Interviewer: The target is a helix-turn-helix domain-containing protein from Actinomycetes: MTRSNARRVVIGSMTIEDVMADLGIARSTFYEWRAKNRAPRCRRLPNGKIRVRIADYESWLDSLSEEAA

The starting antibody Fv, numbered sequentially along its heavy (HC) and light (LC) chains, is: VH: QVQLVQSGAEVKKPGASVKVSCKASGYFFISRDMSWVRQAPGQGIEWMGWIKPSSGKTNYAQKVQGRVTMTTDRSTSTAYMDLRSLRSDDTAVYYCAREPNLKLLDLGVDNLNDVWGQGTTVTVSS VL: DVVMTQSPLSLPVTLGQPASISCRSSQSLLSSSGNNYLNWFQQRPGQSPRRLIYKASNRFSGVPDRFSGSGSGTDFTLKISRVEAEDVGFYYCMQSLKSPRTFGGGTKVEIK

This is the structural model for those sequences.
Amino acid sequence: MTRSNARRVVIGSMTIEDVMADLGIARSTFYEWRAKNRAPRCRRLPNGKIRVRIADYESWLDSLSEEAA
Amino acid sequence: QVQLVQSGAEVKKPGASVKVSCKASGYFFISRDMSWVRQAPGQGIEWMGWIKPSSGKTNYAQKVQGRVTMTTDRSTSTAYMDLRSLRSDDTAVYYCAREPNLKLLDLGVDNLNDVWGQGTTVTVSS
Amino acid sequence: DVVMTQSPLSLPVTLGQPASISCRSSQSLLSSSGNNYLNWFQQRPGQSPRRLIYKASNRFSGVPDRFSGSGSGTDFTLKISRVEAEDVGFYYCMQSLKSPRTFGGGTKVEIK
């Protein structure tokens, strides 16, 4: 079914596949990180799909910053 | 295939400005910082600064502070380095380079090799 | 600025023999978290630079294991265990702990 009553809401978001492709990691790696609270913050949409807001992905990348110039 | 393609060579007079472009492809542009370096003829490499495409935050070397502006255009995945008040000692090859994320490298994330532009020769002569 | 001093400036080497390049910094590159923010770059003739080593001793993906980095604090070494013809070019150390990032003056590796 292409559509339910759930609204497509999040502008400027990534799918899990988008994050995996950007990082060059396997799906199993992403879910391992998520289980260990080492993945970007995810949001569950009303239709059950999971998204990562671009701002949260950027924030997660920044949290990985080194103590370097 | 991650690529950084820079704009062509420039010849300028002292006092002019130059704006070098660096178009990125093959990765999510905002996920990696962009550095700029230069290399004068027959000399070593000098770091100029970096820009964080997600926020526009910059960090410039003191030697070029006040004369350099680094920007990005997210819609075209392009980074820019604008150097003003050119002098003859600004003659160099200018490179953009995508920064790796060292924490992700430590976690074994692959496909994080250094990526460099091909270089842009800027010649400043009177 | 942190001054980076490389030696030797020129390193003629016989194919298949080891090569060693020294880099010394004017300030410690050891961070409070225990990392040495020292990098090694290779620049082959007519090419853009390429990072070989980060955090003093870690190879980037695709860098042959004949390249190794070592050292801590202010004294660092890049070694090539068996020099190959493709290793000709310039090698630079760079510190990335203190702003501005600064490079060493370079070492030219050439086959004698």

All structures and outcomes here are computed predictions, plausible but untested by experiment.

What does LC S31->N/S99->W do?

Designer: Predicted affinity falls. LC S31 hydrogen-bonds to target E67, while LC S99 only grazes target A69. The mutant has no reliable pose, so its contacts cannot show which larger side chain is responsible.

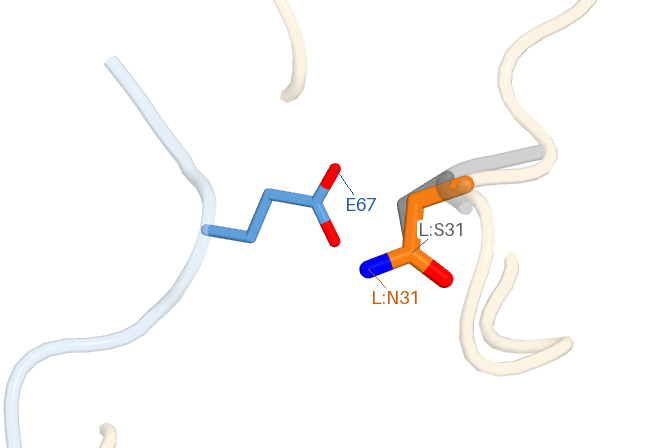
LC S31->N is overlaid on the earlier pose near target E67, with the old side chain gray, the new one orange and target residues blue. Here and below, any dashes link polar atoms that lie close in one sampled model; the text follows the consensus of the predictions, so the two can differ.

Interviewer: What about HC S31->T/K103->R?

Designer: Predicted affinity hardly changes. Threonine keeps the hydrogen bond to target D22 and adds packing against Y57 and L61. Arginine forms a salt bridge with target E66 but loses the backbone hydrogen bond to it. HC I30 and R74 also release target E58, so gains and losses may cancel. The starting design stays.

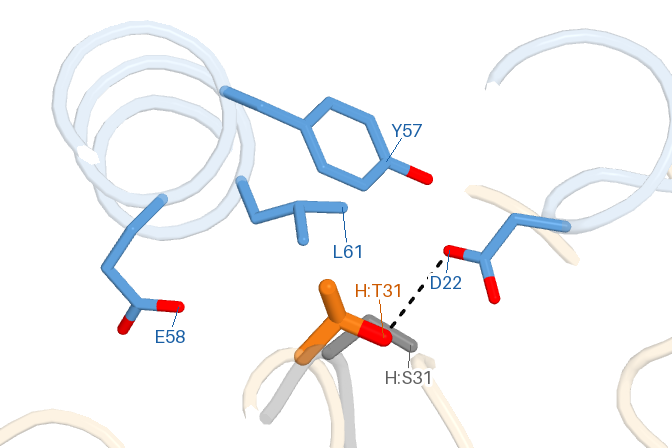
HC S31->T is shown in the new pose with target D22, Y57, E58 and L61.

Interviewer: And LC Y37->H/L97->A/S99->Y?

Designer: This design is predicted to impair binding, and its placement is uncertain. LC Y37 hydrogen-bonds to target E66 and lies against E67 and A68, whereas LC L97 and S99 only brush the target's tail. Histidine may be too short to replace tyrosine, though that mutation is not isolated.

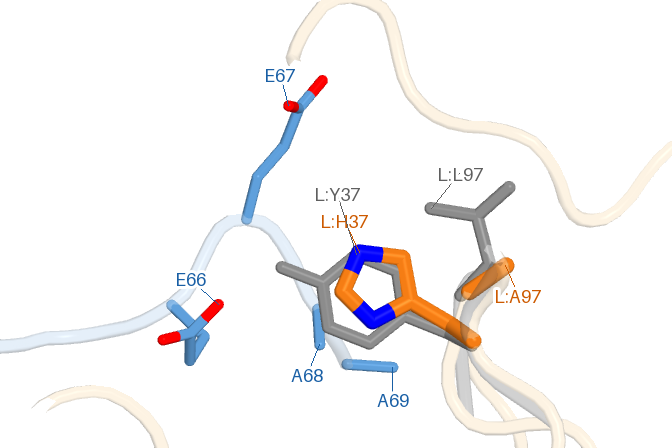
LC Y37->H/L97->A is overlaid on the earlier pose beside target E66, E67, A68 and A69.

Interviewer: How does HC D106->Y with LC S31->H/R101->F fare?

Designer: Predicted affinity decreases, with no dependable pose. The mutations remove a negative charge near target E66, but also replace LC S31 and R101, which hydrogen-bond to target E67 and the A69 backbone. Aromatic rings may suit this acidic tail poorly.

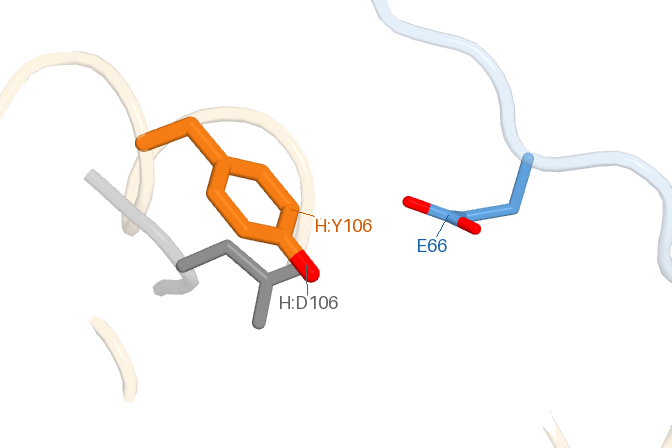
HC D106->Y is overlaid on the earlier pose near target E66.

Interviewer: What happens with HC L107->T and LC R101->K?

Designer: The pair is predicted to impair binding and cannot be placed with confidence. HC L107 rests against target W33, and threonine offers less nonpolar surface. Lysine keeps the charge of LC R101 but may not reproduce its hydrogen bond to target A69.

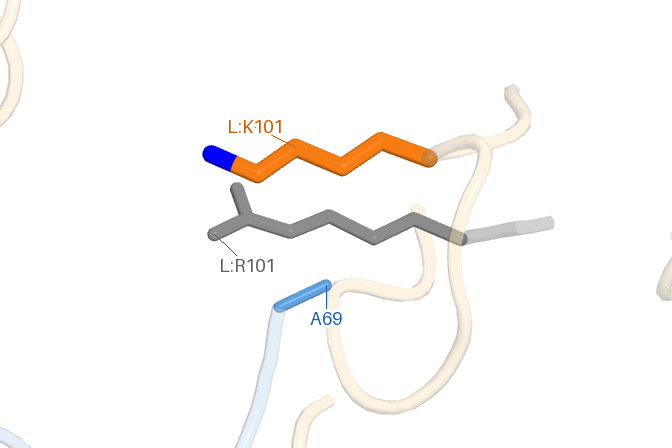
LC R101->K is shown with target A69.

Interviewer: And HC F28->H/R32->G with LC K55->R?

Designer: Predicted affinity stays about level, although the pose shifts. Histidine gives up target M14 and I54 and touches M1 and L61. Glycine loses the salt bridge to target D22, and other hydrogen bonds to D22 disappear, while LC R55 preserves the bridge to E66. New contacts from HC I30 and S31 to target L61, and HC K52 to S65, may compensate. The starting design still stands.

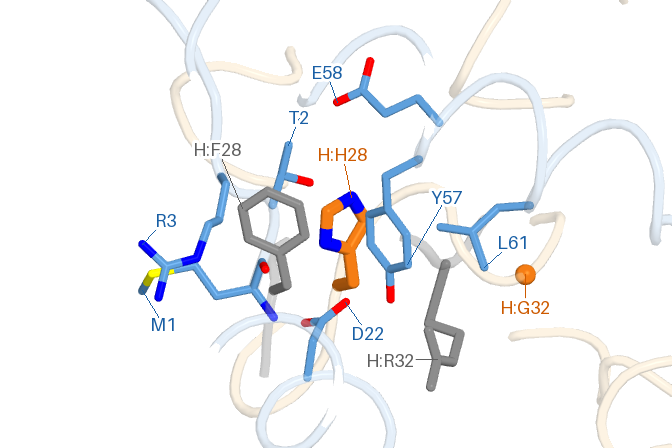
HC F28->H/R32->G is shown with target M1, T2, R3, D22, Y57, E58 and L61.

Interviewer: What does HC S54->T/K103->R give?

Designer: Predicted affinity is essentially unchanged. Threonine sits against target E58 as serine does, and arginine still lies along L64 and E66, without the backbone hydrogen bond. These similar side chains seem tolerated, but neither is kept.

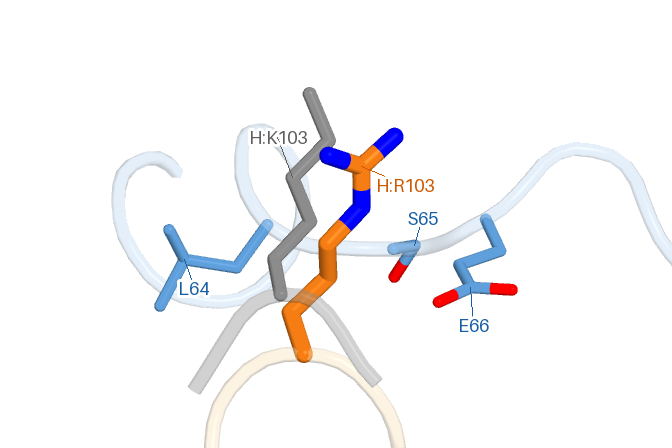
HC K103->R is shown beside target L64, S65 and E66.

Interviewer: How about HC D110->E with LC S96->D?

Designer: Again predicted affinity holds steady, so neither is adopted. HC D110 only skims target L23 and G24, and glutamate finds no lasting contact. LC residue 96 still bonds to target A69 backbone to backbone, which probably explains its tolerance of a different side chain.

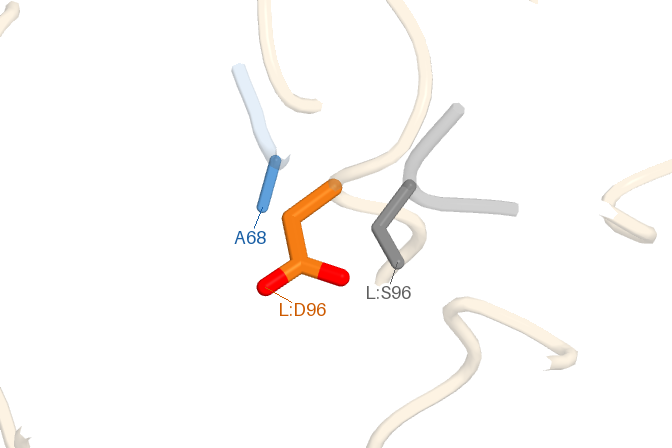
LC S96->D is shown near target A68.

Interviewer: What comes of HC F28->L/S55->K?

Designer: Predicted affinity rises, making this the best design so far. In CDR-H1, leucine keeps phenylalanine's contacts with target M14, D22 and Y57, including the backbone hydrogen bond, and trades I54 for V9. Its branched shape may fit this mostly nonpolar patch better. Neither residue at HC 55 touches the target consistently, though lysine could help by attracting its acidic surface from a distance.

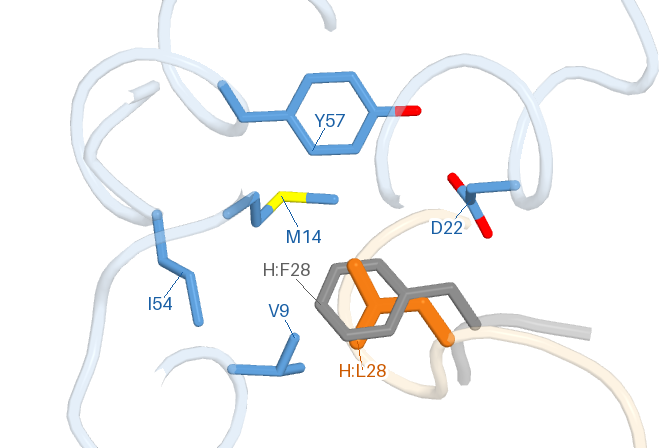
HC F28->L is shown among target V9, M14, D22, I54 and Y57.

Interviewer: Building on that, what about HC L102->S/D110->W with LC Y37->N?

Designer: Predicted affinity falls sharply. None of the new residues holds a contact. HC L102 and LC Y37 both lie against target E66, and their smaller replacements seem unable to reach it. LC S96 and R101 also lose their hydrogen bonds to target A69, although LC R101 gains a salt bridge to E67.

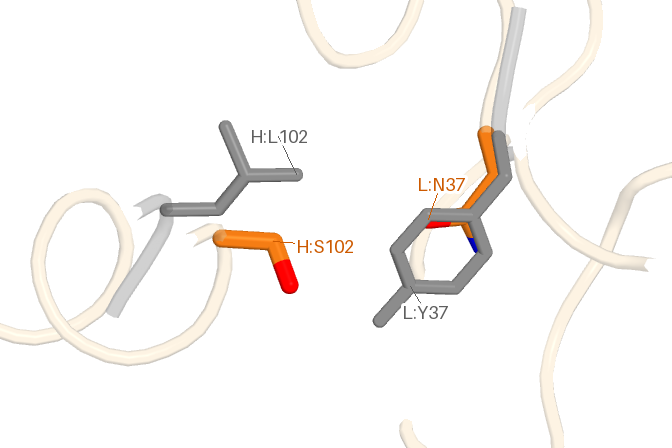
LC Y37->N and HC L102->S are shown in the new pose, with no target residue close enough to draw.

Interviewer: And HC D106->L with LC K55->R?

Designer: This is predicted to impair binding. Leucine removes the like charge beside target E66 but makes no stable contact, and the salt bridge from LC 55 to E66 disappears. Perhaps HC D106 helps position nearby basic residues.

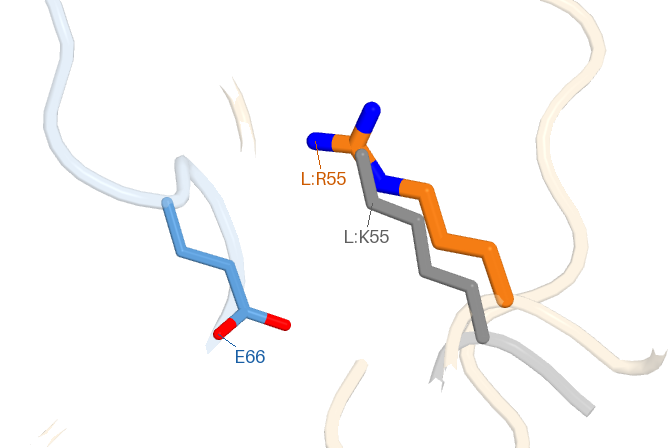
LC K55->R is shown near target E66.

Interviewer: What is the effect of HC S31->T/R32->Y/K52->R?

Designer: Predicted affinity increases, and this becomes the best design so far. Threonine retains the hydrogen bond to target D22 and adds packing on D22 and L61. HC K52 has no stable contact in the preceding best design, whereas arginine forms a salt bridge to target D62. These gains may outweigh tyrosine's loss of the D22 salt bridge and HC V109's loss of target I25. Threonine brings no net gain in its earlier pairing, so it cannot simply take the credit.

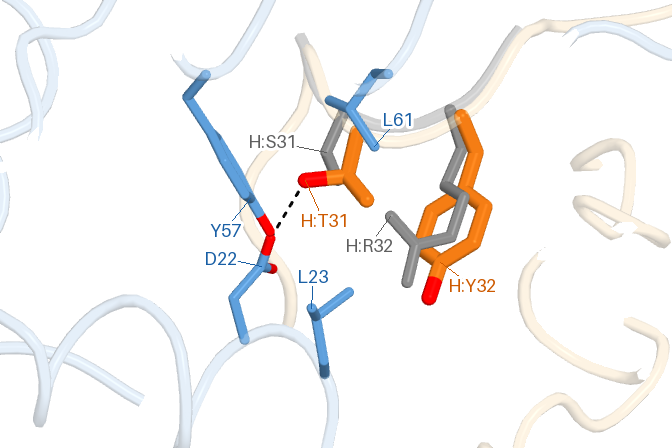
HC S31->T/R32->Y is shown with target D22, L23, Y57 and L61.

Interviewer: How does HC D106->R with LC S33->H do?

Designer: Predicted affinity decreases. Arginine turns the like-charge contact with target E66 into a salt bridge, and histidine still hydrogen-bonds to E67 and now leans on it, though the backbone bond is lost. These contacts do not readily explain the decline.

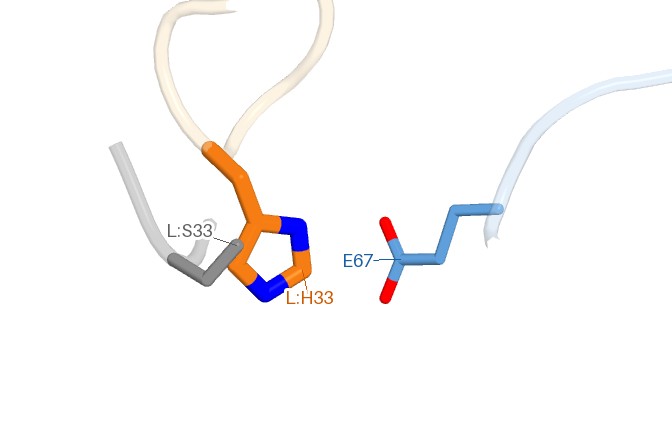
LC S33->H is shown beside target E67.

Interviewer: What about HC D110->P with LC K55->R?

Designer: The pair is predicted to improve binding and is carried forward as the best design so far. Proline settles against target G24, where aspartate has no firm contact, and arginine maintains the E66 salt bridge. HC L107 gains a backbone hydrogen bond to target W33 and HC V109 regains I25, while HC K103 loses its hydrogen bond to E66. Proline may stiffen CDR-H3 in a useful shape. It seems the likelier contributor, since LC K55->R also appears in designs with no gain.

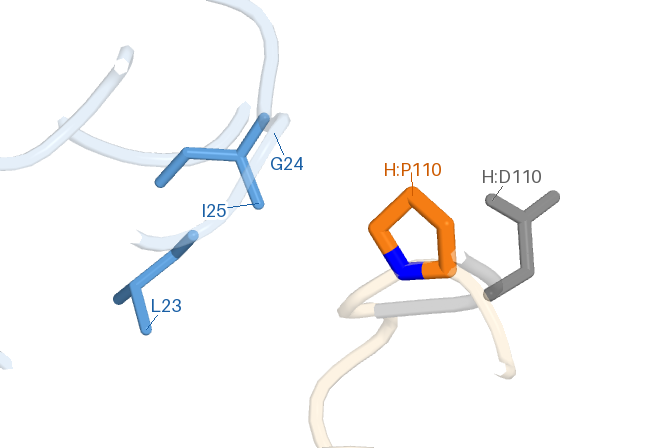
HC D110->P is shown with target L23, G24 and I25.

Interviewer: And HC T31->Y/L102->F with LC S99->K?

Designer: Predicted affinity falls steeply, leaving no trustworthy pose. HC T31 fits against target D22 and L61, and HC L102 against E66, so large rings may crowd those sites. LC S99 merely grazes target A69, but lysine there could also contribute.

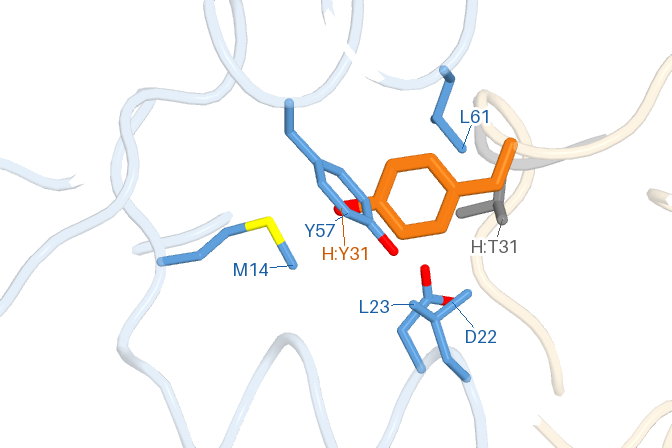
HC T31->Y is overlaid on the earlier pose among target M14, D22, L23, Y57 and L61.

Interviewer: What does HC T31->S with LC Y37->R do?

Designer: It is predicted to impair binding. Serine keeps the hydrogen bond to target D22 but loses threonine's packing on D22 and L61. Arginine makes a salt bridge to target E66, yet tyrosine's contact with A68 goes, as do the backbone bonds from LC S96 and L97 to A69. The added charge apparently cannot offset those losses.

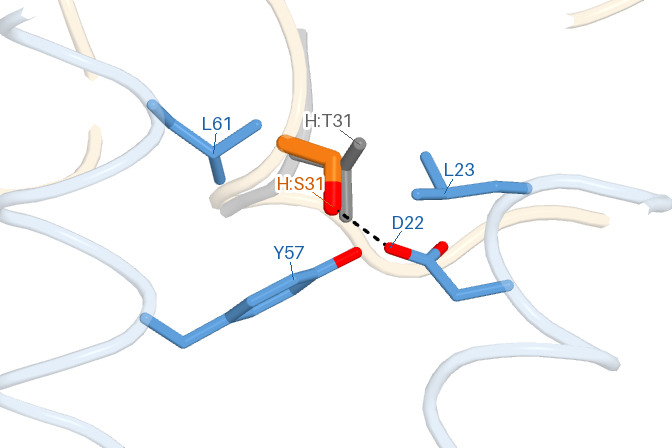
HC T31->S is shown with target D22, L23, Y57 and L61.

Interviewer: Which design comes out best, and what does this target want?

Designer: The best carries HC F28->L/S31->T/R32->Y/K52->R/S55->K/D110->P and LC K55->R. Its predicted affinity is far above the start's, and its interface is modelled with confidence: VH: QVQLVQSGAEVKKPGASVKVSCKASGYLFITYDMSWVRQAPGQGIEWMGWIRPSKGKTNYAQKVQGRVTMTTDRSTSTAYMDLRSLRSDDTAVYYCAREPNLKLLDLGVPNLNDVWGQGTTVTVSS VL: DVVMTQSPLSLPVTLGQPASISCRSSQSLLSSSGNNYLNWFQQRPGQSPRRLIYRASNRFSGVPDRFSGSGSGTDFTLKISRVEAEDVGFYYCMQSLKSPRTFGGGTKVEIK

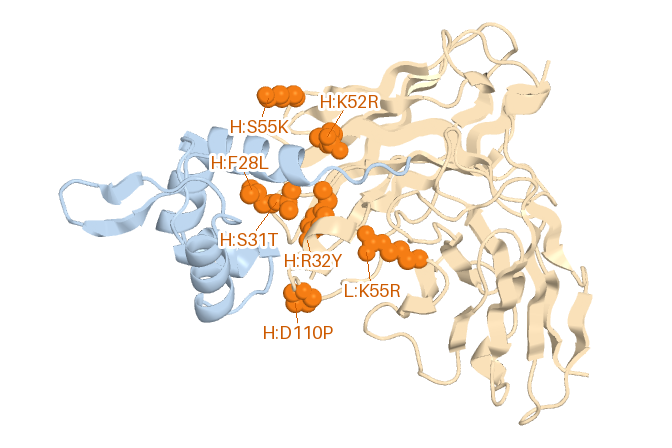
The final complex has the target in pale blue, the binder in pale orange and the mutated side chains as orange spheres.

Designer: The predictions favor compact side chains in CDR-H1: HC L28 against target M14 and Y57, and HC T31 bonding to D22 while touching L61. In CDR-H3, nonpolar HC L104, L107, V109 and P110 cover target L23, G24, I25, W33, W60 and L64.

Basic residues meet the target's acids, with HC R52 at D62, HC R74 at E58 and LC R55 at E66. The tail is also held by packing from HC L102, K103 and LC Y37, and by hydrogen bonds from LC S96, L97 and R101 to the A69 backbone.

The predictions argue against replacing LC Y37 or R101 or HC L102 or D106, and against enlarging LC S31 or S99, although each is changed only alongside other mutations. They also suggest that an extra salt bridge to target E66 is not enough, and favor preserving the packing and backbone bonds around it.